The target is a PqqD family protein of the HPr-rel-A system from Nitrosomonas, possibly a single domain of it: MIWVNNLISGFDGIYWYPNSSLLRIEEWDGEFTVFQPESGKTHFLNEMGLRILTVLDRSPATLEAICQELSAYFSLQLDAQFPGQIIRTLQRYEALGLITRVKENE

The starting design is a 77-residue minibinder: MKSFKELFGDEGLKILKEILQSAIDDGEGVPMTDEAFDVFVGLMKILEEKKPEDLTEVDREAGEILREIMRIMREHR

In silico complex, binder last:
């Protein structure tokens, strides 16, 4: 799938990595508590937010790849606003210490 | 199924109250030790699995604290 959003091109070569594969995750009433032992913090996530962490735990990924995986998993039609929603979530997760970005040398 | 007091003793309610205070104080992510998280999740399972008439008084007290913690966490999500 070809992304035409300038936001995605601004993240070319940036891979997102999980900071820990040992999260403790418990479902409660369709929502997810996620305990991060390394920070000692517990977060409350929806299903899409949890899926992002699941994708990255399987394999580090670019913004484009994450969007493609989420679109496929949730049967979403991709629009120009979707990558912006996902990058805001990735930036929040980075600030919370759940993931880290790494820029690959070209 | 064991009661909240049987699983976590008298310390269980103290731990839940500390989690509640942490949730009030922190806008992003609630600080918990592994033990605190175990208490938090163990209570969720008690409340999910037991019939209301089988809840002990301590189960119900713990449940009120849990509901308030969850309300606060949802507000900051």
């Amino acid at each position: 799938m070809i992304w035409v959003n300038n936001l995605i091109s601004g993240f070319d070569g940036i891979y997102w990595y999980p900071n820990s594969s040992l999260l403790r995750i418990e479902e409660w009433d369709g929502e997810f508590t996620v305990f991060q032992p390394e920070s000692g913090k517990t977060h409350f996530l929806n299903e899409m937010g949890l899926r992002i962490l699941t994708v990255l735990d399987r394999s580090p990924a670019t913004l484009e790849a994450i969007c493609q995986e989420l679109s496929a998993y949730f049967s979403l039609q991709l629009d120009a606003q979707f990558p912006g929603q996902i990058i805001r979530t990735l930036q929040r997760y980075e600030a919370l210490g759940l993931i880290t970005r790494v820029k690959e040398n070209e | 199924m064991k009661s909240f007091k049987e699983l976590f003793g008298d310390e269980g309610l103290k731990i839940l109250k500390e989690i509640l205070q942490s949730a009030i104080d922190d806008g992003e992510g609630v600080p918990m030790t592994d033990e605190a998280f175990d208490v938090f999740v163990g209570l969720m399972k008690i409340l999910e699995e037991k019939k209301p008439e089988d809840l002990t008084e301590v189960d119900r007290e713990a449940g009120e604290i849990l509901r308030e913690i969850m309300r606060i966490m949802r507000e900051h999500r």

The site lies mainly on the target's strands. It offers hydrophobic surface at W28, F35 and F44, among the charges of R24, E26, E27, E31 and K41, with R92 on a nearby helix. The binder lays helices 3 and 4 against this surface, while its loop residues V30 and M32 pair backbone to backbone with target T42 and G40. All structures and binding outcomes here are computed, not measured.

## Variant 1: positions 48 and 77

Mutating the binder from E to K at position 48 and R to Q at position 77 produces tighter predicted binding than the starting design. In helix 3, E48 only grazes target W28, whereas K48 lies against it, forms salt bridges with target E26 and E27, and hydrogen-bonds to the E27 backbone. At the C-terminus, Q77 trades a salt bridge with target E31 for hydrogen bonds to E31 and the F44 backbone. Lysine suits that acidic patch, though this pair cannot apportion the credit. Both mutations are kept in the current lead.

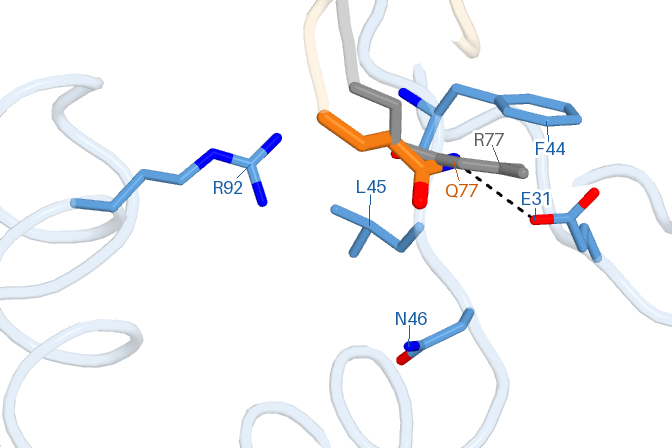
R to Q at position 77 near target E31, F44 and L45, with the old side chain gray, the new one orange and target residues blue. Only one of the repeated predictions is pictured each time, with dashes for its possible hydrogen bonds; the text goes by what most predictions agree on, which may be fewer bonds.

## Variant 2: positions 66 and 70

L to Q at position 66 with M to S at position 70 is predicted to be very detrimental, and the complex cannot be modelled reliably. Both original helix 4 residues rest on target W28, and M70 also reaches F44. Polar replacements probably cover these rings poorly.

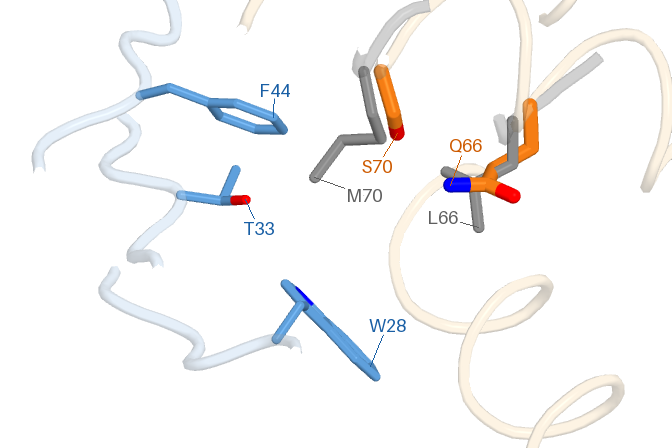
L to Q at position 66 and M to S at position 70, with target W28, T33 and F44.

## Variant 3: positions 44 and 48

M to R at position 44 with K to E at position 48 may render the binder far less potent than the current lead, according to the model. In helix 3, R44 keeps methionine's contacts with target E26 and W28 and adds a salt bridge to E26. E48, however, loses steady contact with the target, plausibly repelled by the carboxylates that held lysine.

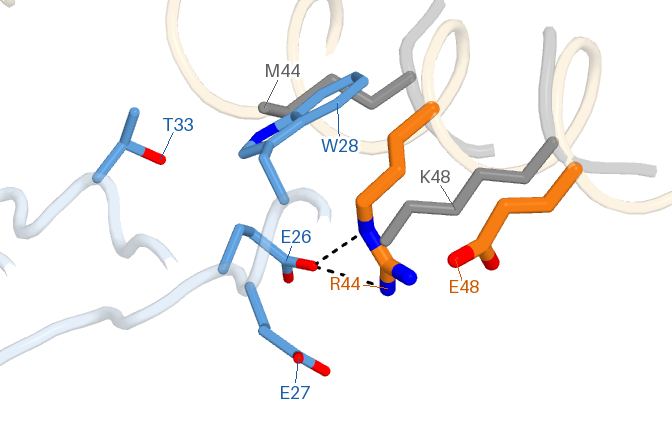
M to R at position 44 and K to E at position 48, with target E26, E27 and W28.

## Variant 4: positions 48 and 70

As a result of K to S at position 48 and M to K at position 70, predicted affinity falls sharply, with no dependable binding arrangement. Serine cannot reproduce the salt bridges to target E26 and E27, and lysine brings charge where methionine lay against target W28 and F44. Either could be responsible.

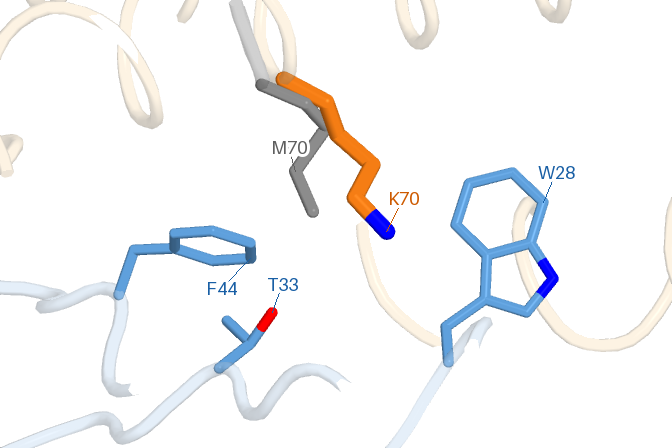
M to K at position 70, with target W28, T33 and F44.

## Variant 5: position 37

The expected effect of F to L at position 37 on affinity is detrimental. This helix 3 phenylalanine spans target R24, F35 and T42; leucine keeps R24 and F35 but misses T42. Binder P31 and D34 also lose contacts, suggesting that the larger ring helps seat its neighbours.

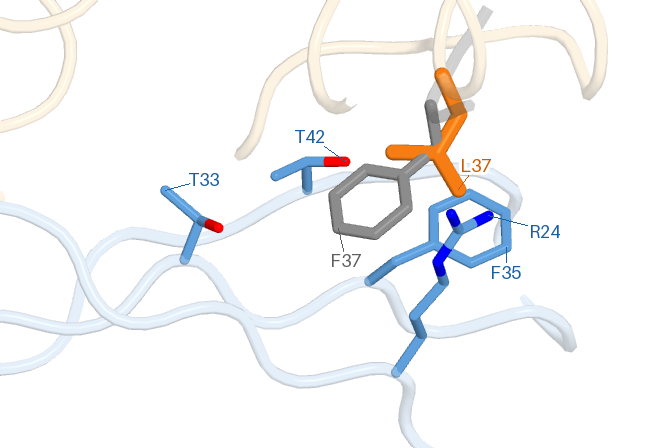
F to L at position 37, with target R24, F35 and T42.

## Variant 6: positions 29 and 77

With G to D at position 29 and Q to H at position 77, modelled binding is weaker than for the current lead. Loop residue G29 hardly meets the target, while D29 gains a hydrogen bond to target H43 and a salt bridge with R92. H77 stays against target F44 but lacks glutamine's hydrogen bonds. That loss, or a cost of replacing glycine, may outweigh the gains.

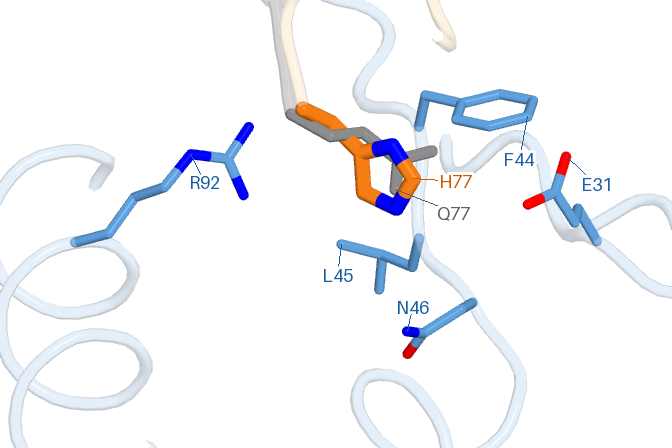
Q to H at position 77, with target E31, F44 and L45.

## Variant 7: positions 67 and 73

R to Y at position 67 with M to W at position 73 produces looser predicted binding than the current lead. In helix 4, Y67 reaches target W28, where arginine had no steady partner. But M73 fits along target T42, H43 and F44, and W73 retains only F44, perhaps because the rigid indole cannot follow the strand.

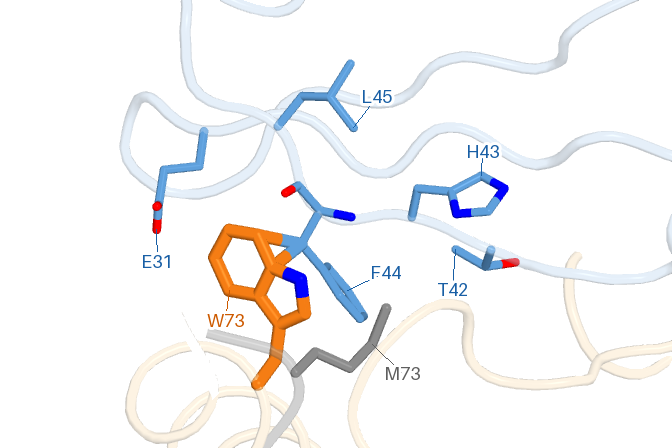
M to W at position 73, with target T42, H43 and F44.

## Variant 8: position 29

G to K at position 29 is predicted to be very detrimental, leaving the binder's placement uncertain. Glycine only brushes target K41, T42 and H43, so lost contacts explain little. Since the aspartate variant also fell behind, the loop may need glycine's small size or backbone freedom; target K41 could additionally repel lysine.

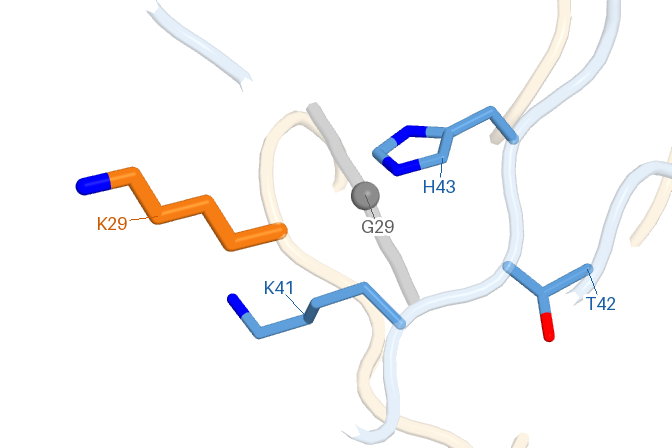
G to K at position 29, laid onto the earlier design's pose, with target K41, T42 and H43.

## Variant 9: position 30

V to L at position 30 may, by prediction, render the binder less potent than the current lead. Leucine preserves the loop's backbone pairing with target T42 and reaches F44. Meanwhile binder M73 loses target T42 and H43, and binder R74 loses F44, as though the longer side chain crowds helix 4.

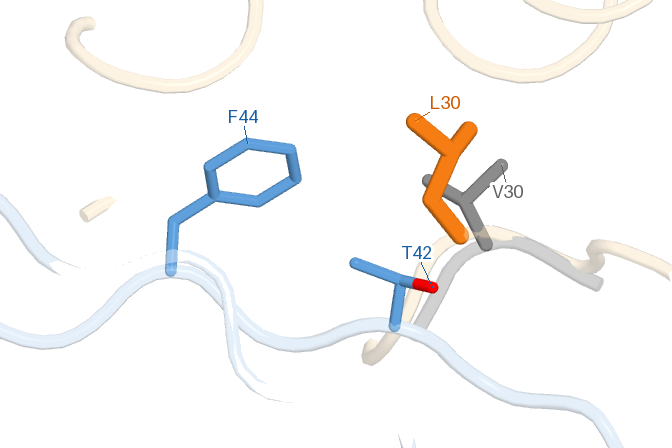
V to L at position 30, with target T42 and F44.

## Variant 10: positions 37 and 38

Following F to M at position 37 and D to V at position 38, computed affinity drops steeply, and no trustworthy complex emerges. The pair removes both the ring lying against target R24, F35 and T42 and the carboxylate paired with R24, probably undermining this part of helix 3.

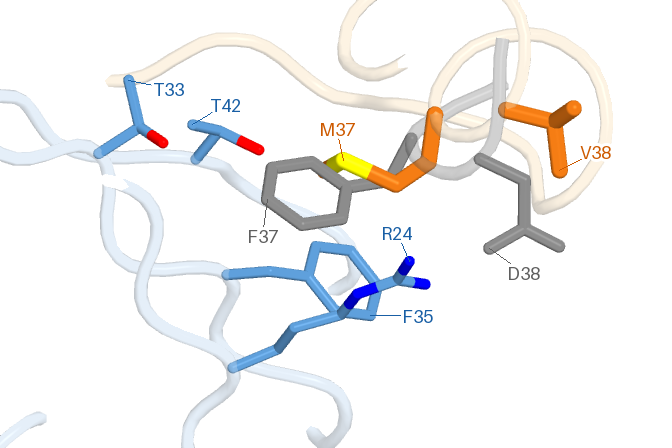
F to M at position 37 and D to V at position 38, with target R24, F35 and T42.

## Variant 11: positions 34 and 67

The expected effect of D to E at position 34 with R to Y at position 67 is beneficial. The longer E34, in helix 3, keeps aspartate's contact with target F35 and adds a salt bridge to R24. Y67 again settles against target W28, this time with binder M73 intact. Neither mutation is tested alone, and both pass into the current lead.

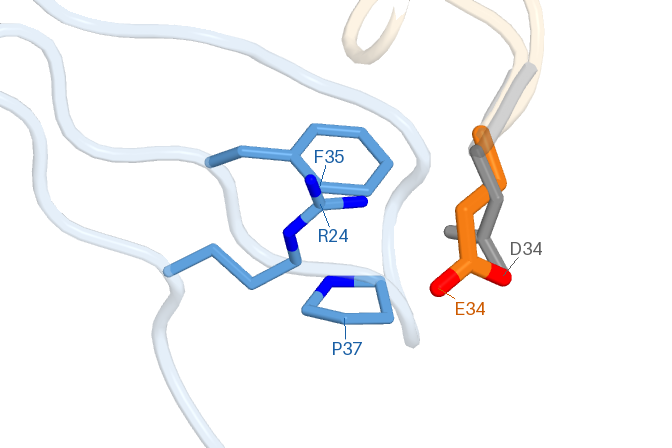
D to E at position 34, with target R24, F35 and P37.

## Variant 12: positions 33 and 74

With T to F at position 33 and R to H at position 74, predicted binding is much weaker than for the current lead, and the docking is unreliable. Binder T33, in the loop, only skims target F35, and phenylalanine may not fit there. In helix 4, R74 pairs with target E31 and lies against F44, a role that the shorter, mostly neutral histidine would struggle to fill.

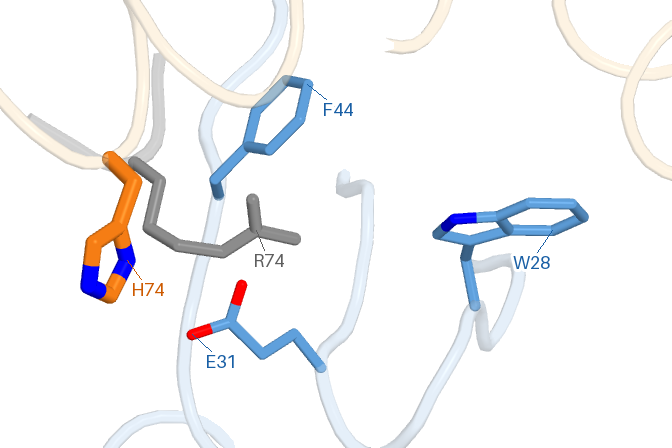
R to H at position 74, with target W28, E31 and F44.

## Variant 13: position 48

K to E at position 48 alone produces far looser predicted binding than the current lead. Glutamate still touches target W28 but loses the salt bridge and backbone hydrogen bond to E27. This isolates the charge reversal and supports the inference that the acidic patch needs a positive partner.

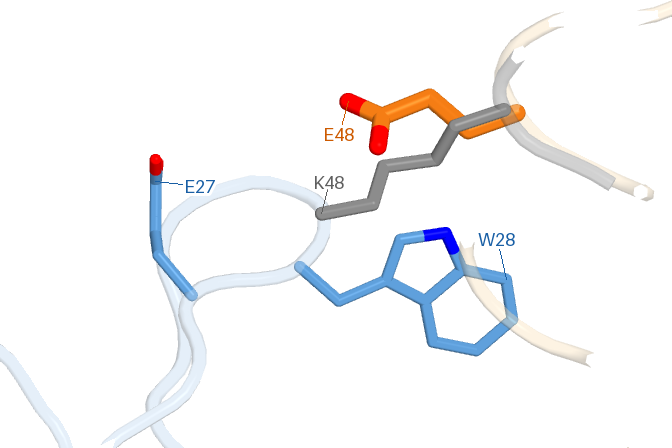
K to E at position 48, with target E27 and W28.

## Variant 14: position 27

G to P at position 27 is predicted to be beneficial. Neither residue makes steady target contact, so the effect appears indirect. Nearby, binder D26 gains a salt bridge with target K41 and binder E28 a backbone hydrogen bond to target H43, although binder E34 loses its bridge to R24. Proline may stiffen the loop in a useful conformation. It joins the current lead.

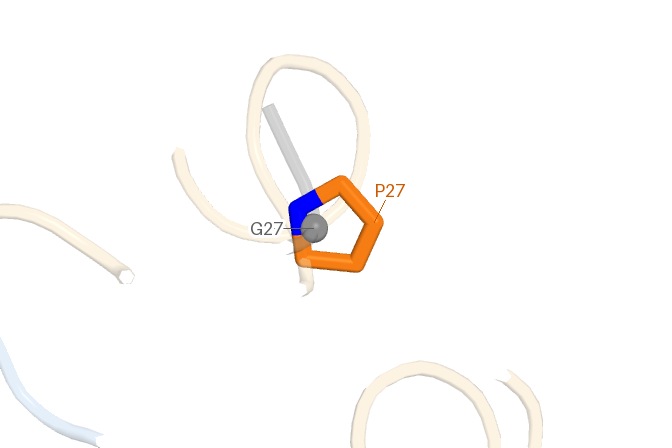
G to P at position 27, with no target residue close enough to be drawn.

## Variant 15: positions 31 and 44

P to L at position 31 with M to Q at position 44 may render the binder far less potent in the model. L31 touches target K41 as proline did, but Q44 keeps only W28 of methionine's contacts with target E26, W28 and T33. Binder K48 also loses its bridge to E26. Poorer hydrophobic cover and a looser loop are both plausible causes.

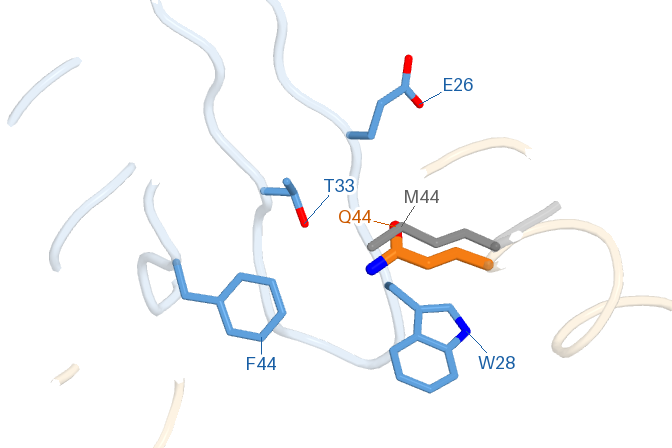
M to Q at position 44, with target E26, W28 and T33.

## Variant 16: positions 32 and 67

After M to L at position 32 and Y to F at position 67, predicted affinity decreases greatly, with no well-defined complex. Binder M32 pairs with the target G40 backbone and rests on T42, where branched leucine might fit badly. Phenylalanine should still be able to meet target W28, so the old contacts do not readily explain so large a loss.

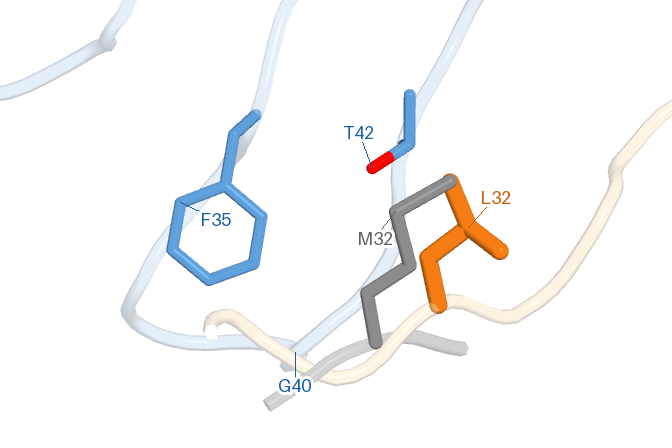
M to L at position 32, with target F35, G40 and T42.

## Variant 17: positions 37 and 70

Little effect on affinity is expected from F to W at position 37 with M to T at position 70. W37 keeps phenylalanine's contacts and extends to target E26 and T33. T70 holds target W28 but gives up T33 and F44, and binder D38 loses its bridge to R24. Gains and losses may cancel; the current lead stands.

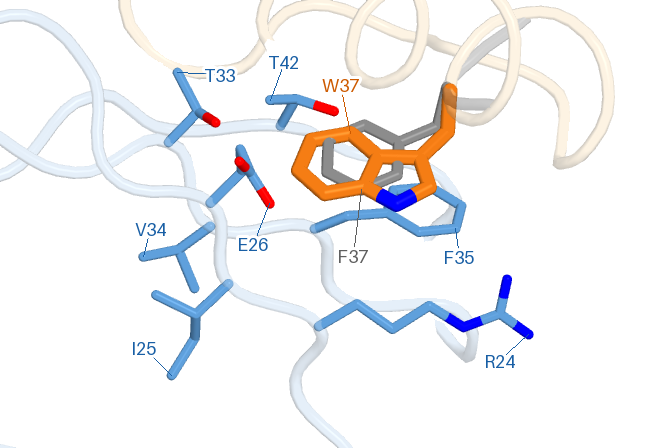
F to W at position 37, with target R24, E26, T33, F35 and T42.

## Variant 18: position 66

With L to K at position 66, modelled binding is much weaker than for the current lead. Leucine sits against target W28, lysine finds no steady partner, and binder L47 loses W28 too. Together with the earlier glutamine variant, this suggests a need for a hydrophobic side chain here.

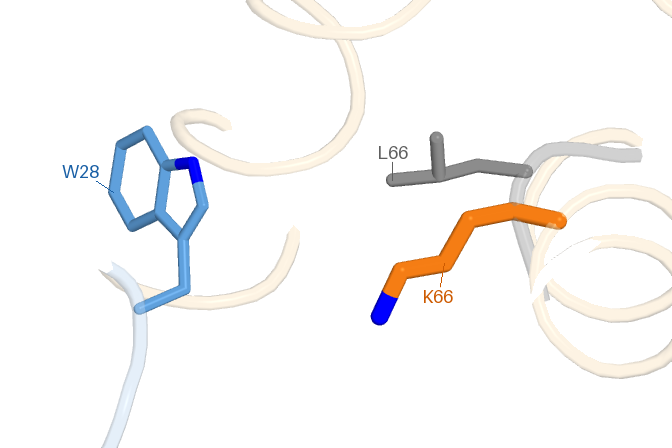
L to K at position 66, with target W28.

## Variant 19: positions 44 and 70

M to Q at position 44 with M to V at position 70 produces looser predicted binding than the current lead. Q44 keeps target W28 and hydrogen-bonds to T33 but loses E26, while V70 retains F44 and leaves W28 and T33. The new hydrogen bond apparently cannot replace the surface that the methionines covered.

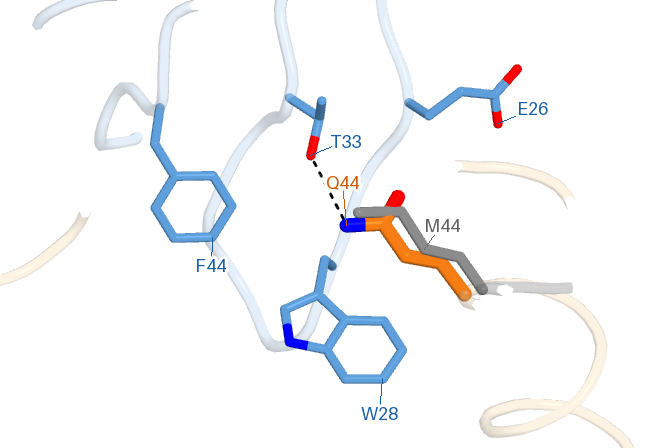
M to Q at position 44, with target E26, W28 and T33.

## What the target favors

The best design is variant 14, predicted to bind far better than the start: MKSFKELFGDEGLKILKEILQSAIDDPEGVPMTEEAFDVFVGLMKILKEKKPEDLTEVDREAGEILYEIMRIMREHQ

It carries G to P at position 27, D to E at position 34, E to K at position 48, R to Y at position 67 and R to Q at position 77.

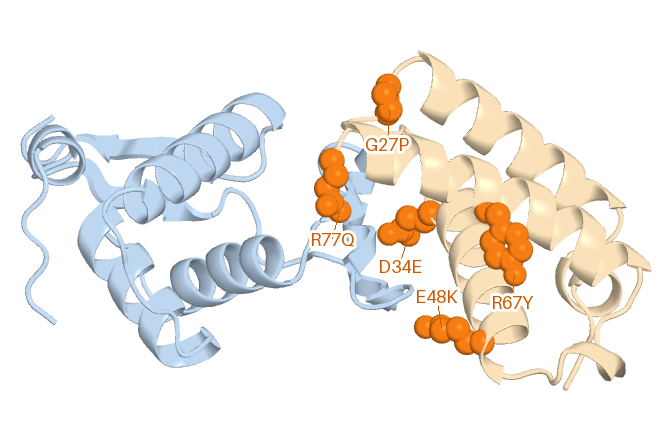
The final complex, with the target pale blue, the binder pale orange and side chains that differ from the start as orange spheres.

The predictions favor hydrophobic cover around target W28 and F44, supplied by binder M44, L47, L66, Y67, M70 and M73, and a large aromatic at binder position 37 across target R24, F35 and T42. Around this core they favor complementary polar groups: binder K48 for target E26 and E27, D38 for target R24, and R74 and Q77 for target E31. The binder loop does best with P27, G29 and V30, and with its backbone paired to target G40 and T42.

Single mutations argue against an acid at binder position 48, lysine at 29 or 66, and leucine at 30 or 37. Paired mutations caution, less firmly, against replacing the interface methionines. A new contact is no guarantee of better predicted binding when it comes at the expense of existing ones.